# Nanobody design review: MoaD/ThiS family protein

The target was a MoaD/ThiS family protein.

Target sequence: MAESRVEVEFTGPFREVCKCRSFSLNVVEISLLDLVNELGNRFGEAFGRRLGLDNGRYDGEAATVIVNGIVVEGSKLKEKVVKSGDRVVFAPSLAGGG

Starting nanobody, numbered sequentially along the chain: QVQLQESGGGLEQPGGSLRLSCATSGVISSRYDIGWYRQAPGKQRELVATFLRKGYELYADFVEGRFTISRDNAKNTVYLQMNGLRPEDTAVYYCHAFRYDRRTGETTEYWGQGTQVTVSS

Predicted structure:
Amino acid sequence: MAESRVEVEFTGPFREVCKCRSFSLNVVEISLLDLVNELGNRFGEAFGRRLGLDNGRYDGEAATVIVNGIVVEGSKLKEKVVKSGDRVVFAPSLAGGG
Amino acid sequence: QVQLQESGGGLEQPGGSLRLSCATSGVISSRYDIGWYRQAPGKQRELVATFLRKGYELYADFVEGRFTISRDNAKNTVYLQMNGLRPEDTAVYYCHAFRYDRRTGETTEYWGQGTQVTVSS
Repeated sequence: MAESRVEVEFTGPFREVCKCRSFSLNVVEISLLDLVNELGNRFGEAFGRRLGLDNGRYDGEAATVIVNGIVVEGSKLKEKVVKSGDRVVFAPSLAGGG
Repeated sequence: QVQLQESGGGLEQPGGSLRLSCATSGVISSRYDIGWYRQAPGKQRELVATFLRKGYELYADFVEGRFTISRDNAKNTVYLQMNGLRPEDTAVYYCHAFRYDRRTGETTEYWGQGTQVTVSS
């Protein structure tokens, strides 16, 4: 039987909020929105605040969510499906140039 | 008022296996994240594996596929199957129940007494 795991990695301030570098979720597939909501339920208000989560969207000015190396736009959480074998990274957004 | 009672710890050789059990009071497993933390001497308590309320299984990276969380709802019991044990897995393992209520901002958590797991070096 193939192992059904999604890898989740935290960088920057997300490591402090979640008190870990990474973990895996045993699931065949999950929408990115559902994943984010489950993490908010686990890690509380601080997680949602770091992500800038509002009405199923995240604030791309505050955070960057990356699936298999590809940035997911803040408005696309519901539409993005994460499947077993995928890697999701939560990171702070880079400061603007200047 | 949640009661958590661990059992199944013991002494094992590297590469061996143990199965930890956590008996929970009532039908609380559907309302809480229930799982396992561990604490080695001189270290902070760290998450090993947990069920989230919707039944998703979440594992710390150091588990590396060696441990599996499971449960038997009829017995109100959560298990941790530990395979491929290493000396660095030596710790007290605690059952932990956790709930965050987003409506009120309240957190609730309960801990068991812990069960010792020792893996010889």

All structures and binding effects described here were computed rather than measured, so however plausible, they remain predictions.

## Step 1: F98L

F98L, in the binder's CDR3, was expected to reduce affinity. The phenylalanine ring had rested against R42 in the target's helix, whereas leucine only grazed target N41 and R42. Binder L52 also lost its contact with target R42, although binder R53 gained one with target N41. Looser packing around the target arginine may explain the cost in this setting. The starting design remained the parent.

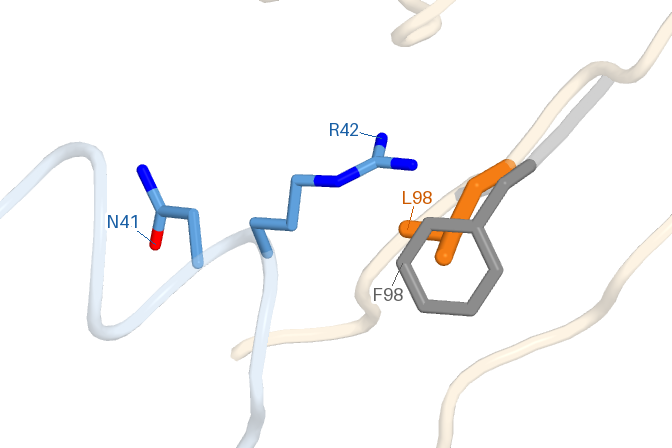
F98L beside target N41 and R42, with the old side chain gray, the new one orange and target residues blue. In every panel, a dashed line is a polar contact in that particular model; some don't hold up in repeat predictions, and the text doesn't count them.

## Step 2: L58D

The CDR2 change L58D was predicted to be severely damaging and was dropped. Leucine had lain against F23 on the target's strand, and with aspartate no reliable binding arrangement emerged. Burying a carboxylate beside an aromatic ring probably cost hydration without replacing the hydrophobic contact.

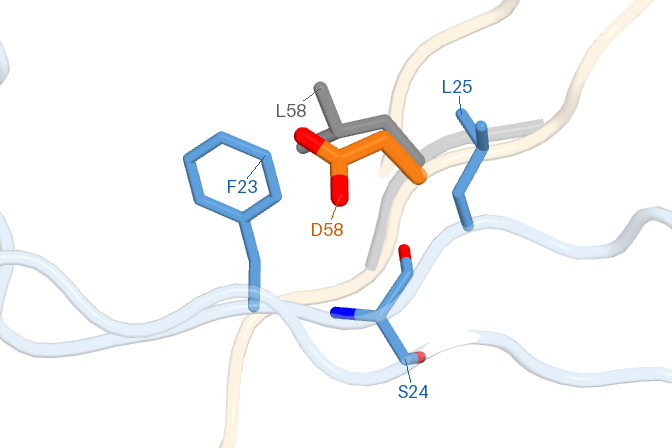
L58D laid onto the parent's pose, near target F23, S24 and L25.

## Step 3: Y56I

Y56I, in CDR2, was expected to enhance affinity and became the parent. Tyrosine had touched target L25, V27, I30 and E38. Isoleucine kept all but I30, and binder L58 gained contact with target L25. A compact aliphatic side chain may have suited this largely nonpolar patch while letting its neighbour settle closer.

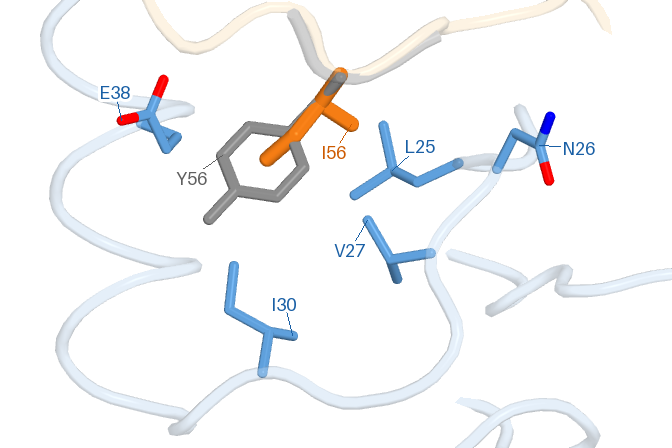
Y56I with target L25, V27, I30 and E38.

## Step 4: L52T

A large reduction in affinity was expected from L52T in CDR2, so the parent stayed. Leucine had packed against target R42, while threonine instead hydrogen-bonded to target E38. Binder Y100 also gained a hydrogen bond to the backbone of target E45. These polar links apparently could not replace nonpolar cover for the arginine's long side chain.

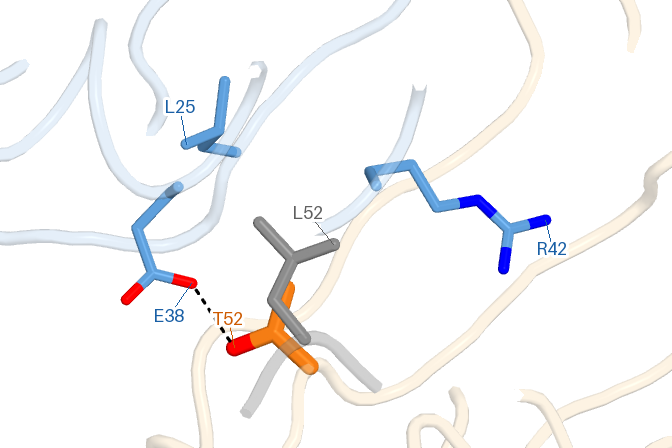
L52T among target L25, E38 and R42.

## Step 5: R53Q and L58F

Together, the CDR2 changes R53Q and L58F were predicted to be highly damaging, and neither was kept. Binder position 53 traded contact with target N41 for target E38, which binder L52 now touched too. Phenylalanine at 58 retained target F23 and L25 and reached L39 and F43 as well. The ring may have crowded that surface, though this step alone could not separate the changes.

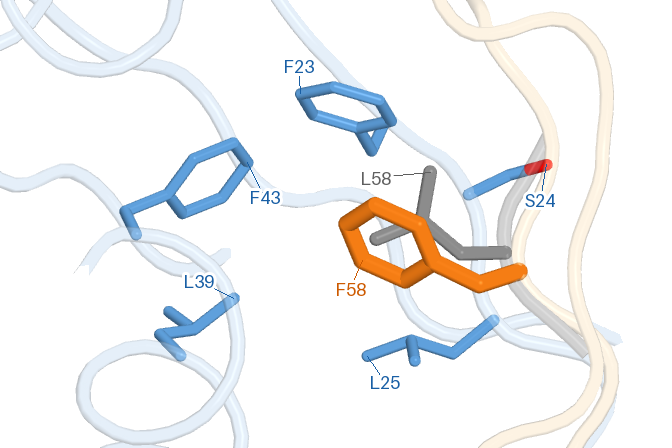
L58F with target F23, L25, L39 and F43.

## Step 6: D33M and Y100R

Pairing D33M in CDR1 with Y100R in CDR3 was predicted to be advantageous, and both were carried forward. Binder position 33 stayed marginal, with aspartate skimming target R42 and methionine skimming target N41. Tyrosine at 100 had leaned on target G44 and E45, whereas arginine lay against target N41 and hydrogen-bonded to its backbone. Arginine is a good donor to exposed carbonyls near a helix end, which may have helped, but neither change was tested alone.

Elsewhere, binder L47 met target F23, binder R53 replaced K54 against target E38, and binder R102 lost a hydrogen bond to target N41.

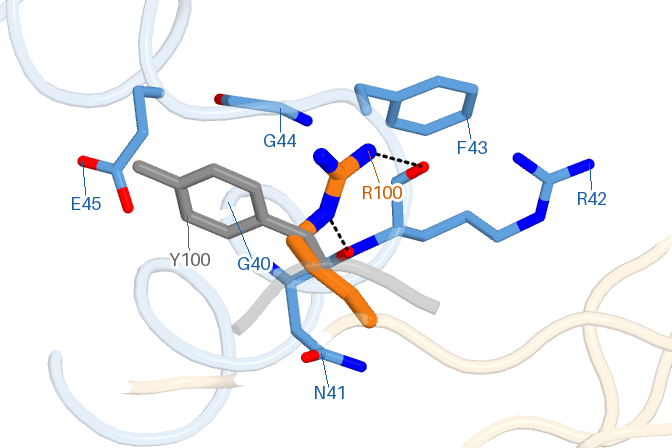
Y100R alongside the target stretch from G40 to E45.

## Step 7: I56P

I56P in CDR2 was expected to reduce affinity sharply and was discarded. Isoleucine had covered target L25 and V27, but proline reached only L25. Binder L52 and K54 took over from R53 against target E38, and binder M33 met target R42. Besides shrinking the hydrophobic contact, proline may have strained the backbone next to binder E57, which paired with the target's strand.

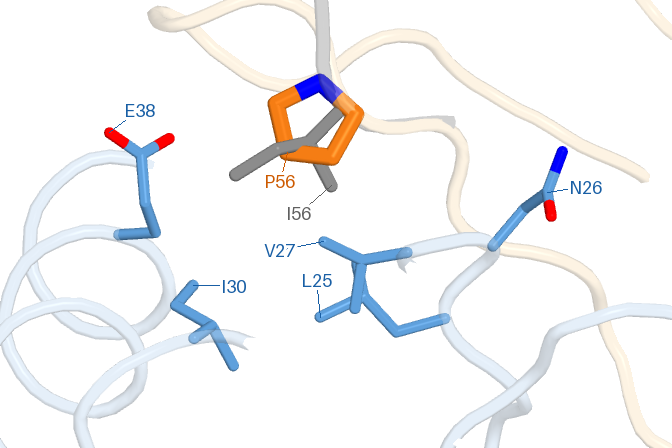
I56P near target L25, N26, V27 and E38.

## Step 8: I56V and R100T

Combining I56V in CDR2 with R100T in CDR3 was predicted to be very damaging, leaving the parent in place. Valine preserved the contacts with target L25 and V27. Threonine, however, lost the hydrogen bond to the backbone of target N41 and scarcely reached that residue. Binder M33 gained target R42, and binder R53 came off target E38. The contacts pointed toward lost reach at 100, but a cost from the smaller valine could not be excluded.

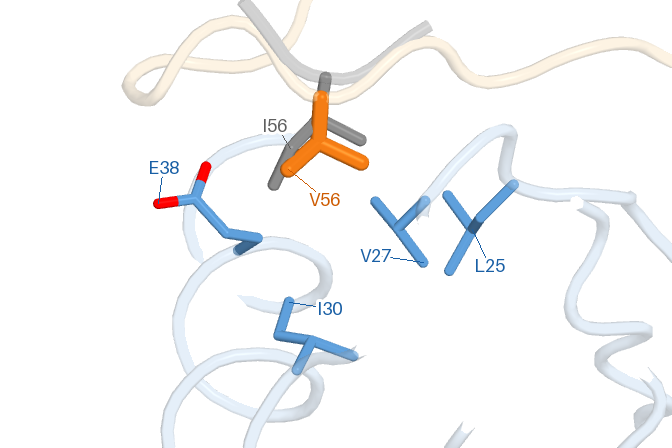
I56V with target L25, V27, I30 and E38.

## Step 9: T108Y

T108Y in CDR3 was predicted to be tolerated, with essentially unchanged affinity, and was not adopted at this step. Neither side chain made a lasting contact with the target, which probably left room for the larger ring.

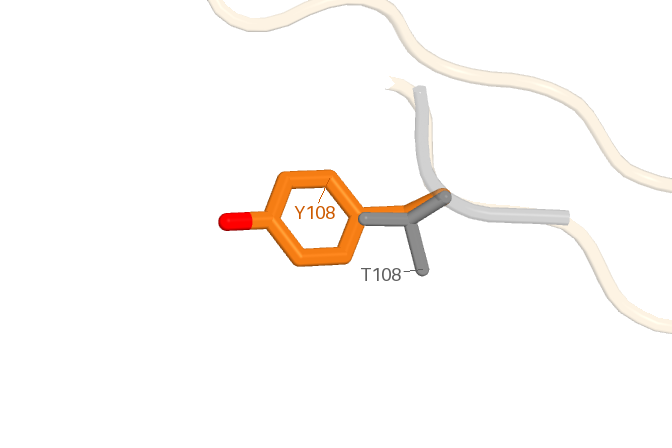
T108Y, with no target residue close enough to be drawn.

## Step 10: I34T and E57T

Affinity was expected to fall with I34T in CDR1 and E57T in CDR2, and both were set aside. Binder position 34 had no stable target contact before or after. Threonine at 57 kept the backbone hydrogen bond with target N26 but lost glutamate's additional hydrogen bond and packing there. Binder R53 lost its backbone bond to target E38, while binder M33 gained target R42. Either the reduced contact at 57 or a disturbance within the nanobody at 34 could have been responsible.

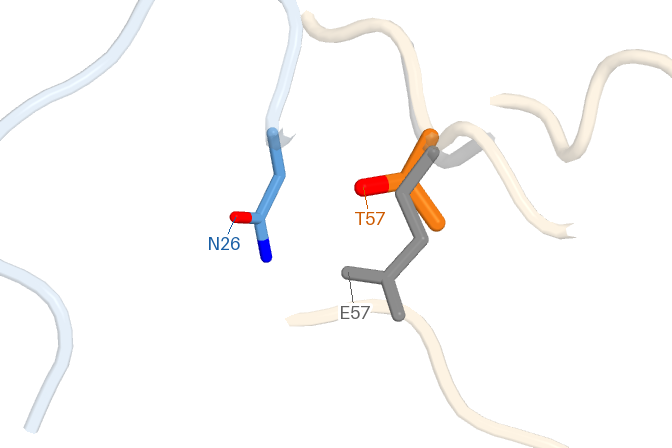
E57T beside target N26.

## Step 11: L52K and Y59G

The CDR2 pair L52K and Y59G was predicted to be severely damaging and went no further. In the parent, L52 had rested on target R42 and Y59 had paired backbones with target S24. The variant could not be placed on the target with confidence. Lysine may have been repelled by the arginine, and glycine may have loosened the strand pairing, but their shares were unresolved.

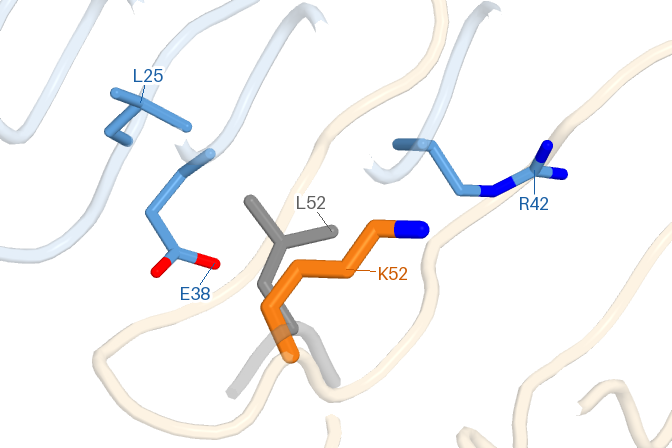
L52K superimposed on the parent's pose, near target L25, E38 and R42.

## Step 12: L58Q and F98Y

L58Q in CDR2 with F98Y in CDR3 was expected to reduce affinity, so the parent was retained. Glutamine still touched target F23 and L25 and added a hydrogen bond to target R42. Tyrosine at 98 only brushed target N41 and R42, giving up phenylalanine's packing on the latter. Binder M33, D61 and R100 gained contacts with target R42, S22 and G44, respectively, while binder L47 left target F23 and binder R53 lost its backbone bond to target E38. Both changes added polarity where nonpolar packing had been, and either may have been costly.

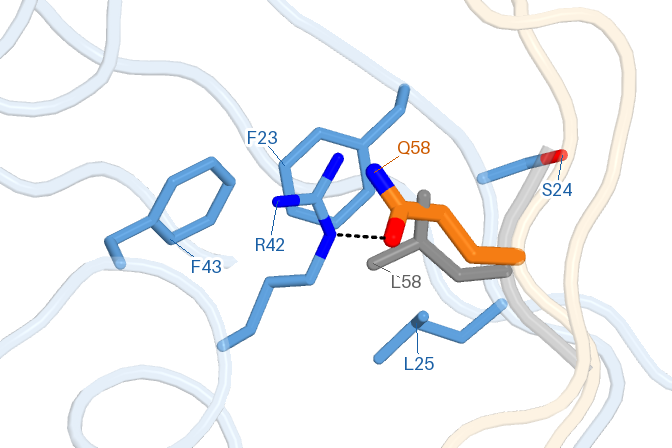
L58Q among target F23, L25, R42 and F43.

## Step 13: L58F

On its own, L58F in CDR2 was predicted to be highly damaging and was rejected. As in step 5, the ring extended beyond target F23 and L25 to L39 and F43, so R53Q was not needed for a large penalty. The added contacts did not explain the loss, although a poor fit for a rigid ring in a leucine-sized space was plausible.

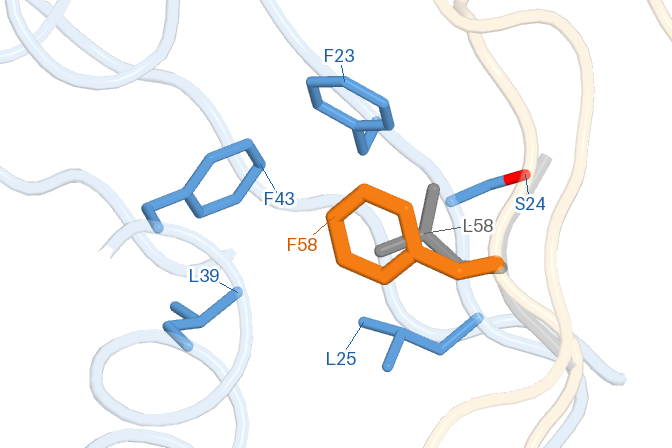
L58F beside target F23, S24, L25, L39 and F43.

## Step 14: T50Y and R100M

A steep drop in affinity was expected from T50Y in CDR2 plus R100M in CDR3, and neither was kept. Tyrosine at 50 turned a glancing contact with target R42 into packing. Methionine at 100 lay against target G44 and E45, unable to supply arginine's hydrogen bond to the target N41 backbone. Binder L47 lost target F23, and binder R53 lost its backbone bond to target E38. Added bulk at 50, the missing donor at 100, or both may have mattered.

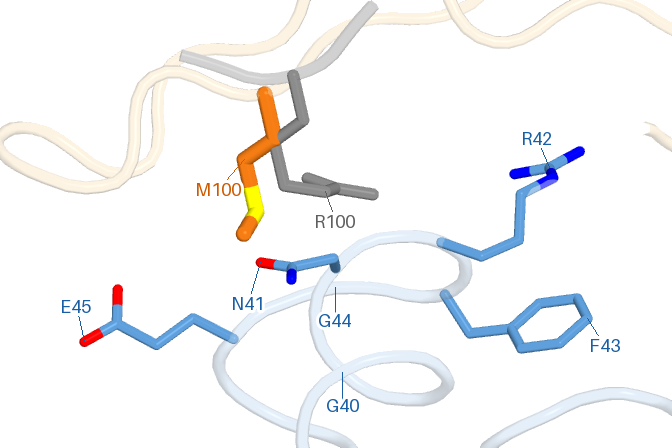
R100M with target N41, R42, G44 and E45.

## Step 15: L52V, R53L, I56V and L58M

Changing CDR2 through L52V, R53L, I56V and L58M was predicted to be very damaging, and the parent stood. The original aliphatic residues had covered target F23, L25, V27 and R42. Binder R53 had touched target N41 and held target E38 through packing, a backbone hydrogen bond and a salt bridge. No dependable complex was modelled for the variant, suggesting that hydrophobicity alone could not substitute for the original shapes and charge.

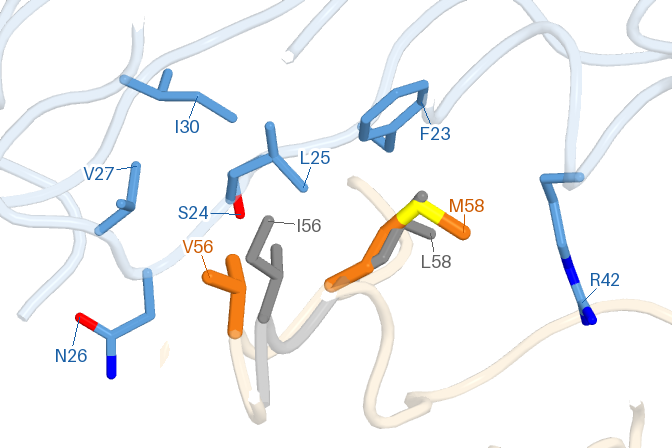
L58M and I56V with target F23, L25, V27 and R42.

## Step 16: M33I

M33I in CDR1 was predicted to be tolerated but brought no clear gain, so methionine stayed. Both side chains made only a faint contact with target N41, consistent with a peripheral position where exact shape mattered little.

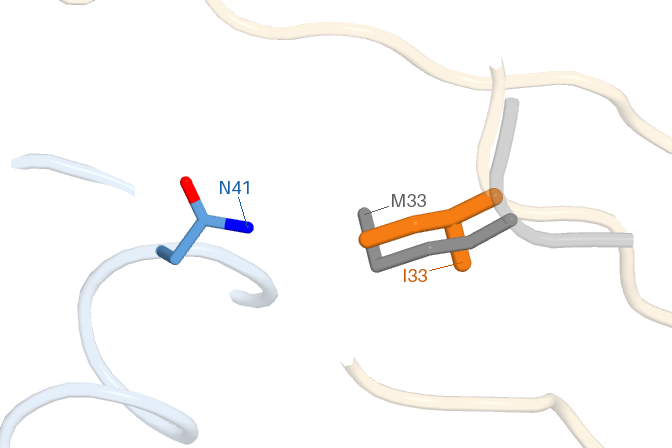
M33I next to target N41.

## Step 17: L52Y

L52Y in CDR2 was expected to reduce affinity greatly and was dropped. The nanobody was modelled in a different pose, with tyrosine against target L94 instead of leucine against target R42. The ring probably did not fit the original interface, making the new contact more likely a sign of displacement than a useful site.

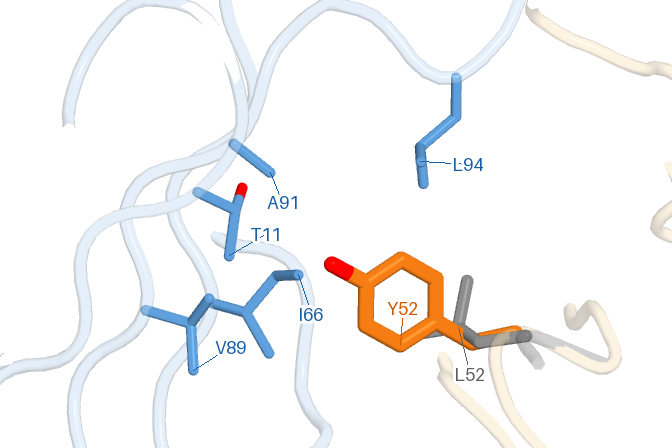
L52Y with the old binder laid onto the new pose, near target T11, I66, V89, A91 and L94.

## Step 18: K54S, F98L, E106K and T108Y

K54S in CDR2, together with F98L, E106K and T108Y in CDR3, was expected to enhance affinity, and the set became the parent. Lysine at 54 had hardly reached target D34, whereas serine hydrogen-bonded to target E38 through both backbone and side chain. Leucine at 98 maintained packing on target R42, unlike in step 1, and binder positions 106 and 108 still had no persistent target contact.

Binder M33 settled against target N41 and R42, and binder L52 against target E38. Binder R53 gave up its salt bridge with target E38 and its packing there and on target N41. A short donor at 54 was a plausible source of the benefit, but no single change could be credited.

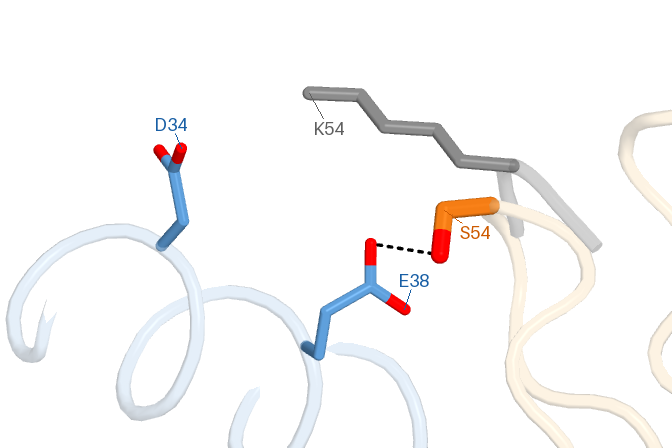
K54S with target D34 and E38.

## Step 19: S29L, S54G, I56Y and R100Y

The combination of S29L in CDR1, S54G and I56Y in CDR2, and R100Y in CDR3 was predicted to be severely damaging and was not kept. It yielded no trustworthy pose. Binder S29 had made no regular target contact, but the other changes removed serine's hydroxyl from target E38, isoleucine from target L25 and V27, and arginine's hydrogen bonds from the backbone of target N41 and R42. Those losses may have compounded one another.

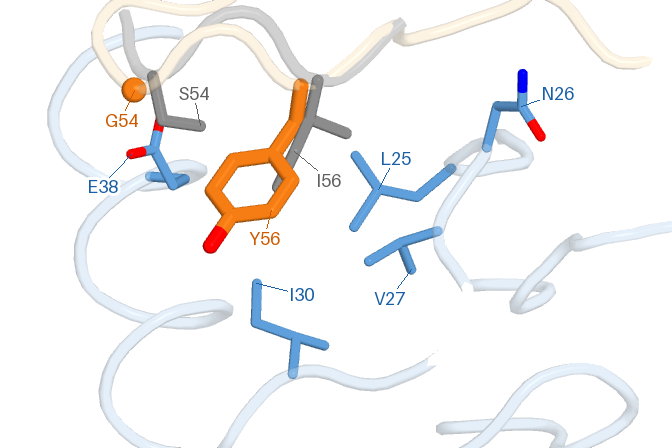
I56Y and S54G near target L25, V27, I30 and E38.

## The resulting design

The best design came from step 18 and was expected to have much higher affinity than the start. It carried D33M, K54S, Y56I, F98L, Y100R, E106K and T108Y, and its interface was modelled with confidence.

Final sequence: QVQLQESGGGLEQPGGSLRLSCATSGVISSRYMIGWYRQAPGKQRELVATFLRSGIELYADFVEGRFTISRDNAKNTVYLQMNGLRPEDTAVYYCHALRRDRRTGKTYEYWGQGTQVTVSS

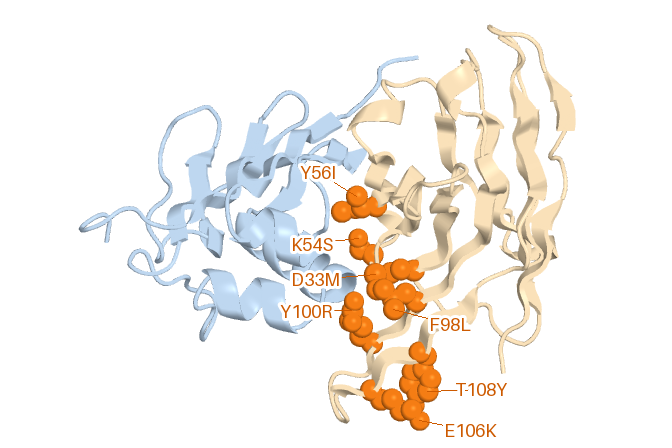
The whole final complex, with the target pale blue, the binder pale orange and side chains that differ from the start as orange spheres.

## What this target wants from a binder

The predictions favored a binder that engaged both the target's strand and its helix. Along the strand, binder E57 and Y59 paired backbones with target N26 and S24, and framework D61 hydrogen-bonded to target S22. The nonpolar surface of target F23, L25 and V27 was best served by medium-sized aliphatic side chains, namely isoleucine at binder position 56 and leucine at 58.

On the helix, the favored design surrounded target R42 with binder M33, L52 and L98, plus a hydrogen bond from framework Y37. It offered target E38 a small donor at binder position 54 and the backbone of binder R53. Binder R100 supplied a long donor to the backbone of target N41 and R42, despite the nearby like charge. Support for S54 and R100 came only from combined changes, and L98 was unfavorable when tried alone in the starting design.

The predictions argued most directly against threonine or tyrosine at binder position 52, proline at 56, and aspartate or phenylalanine at 58. Combinations that replaced binder E57, Y59 or R100 also fared poorly, while M33I and T108Y were tolerated. Overall, the predictions favored side chains of fitting size and polarity over those that simply touched more of the target.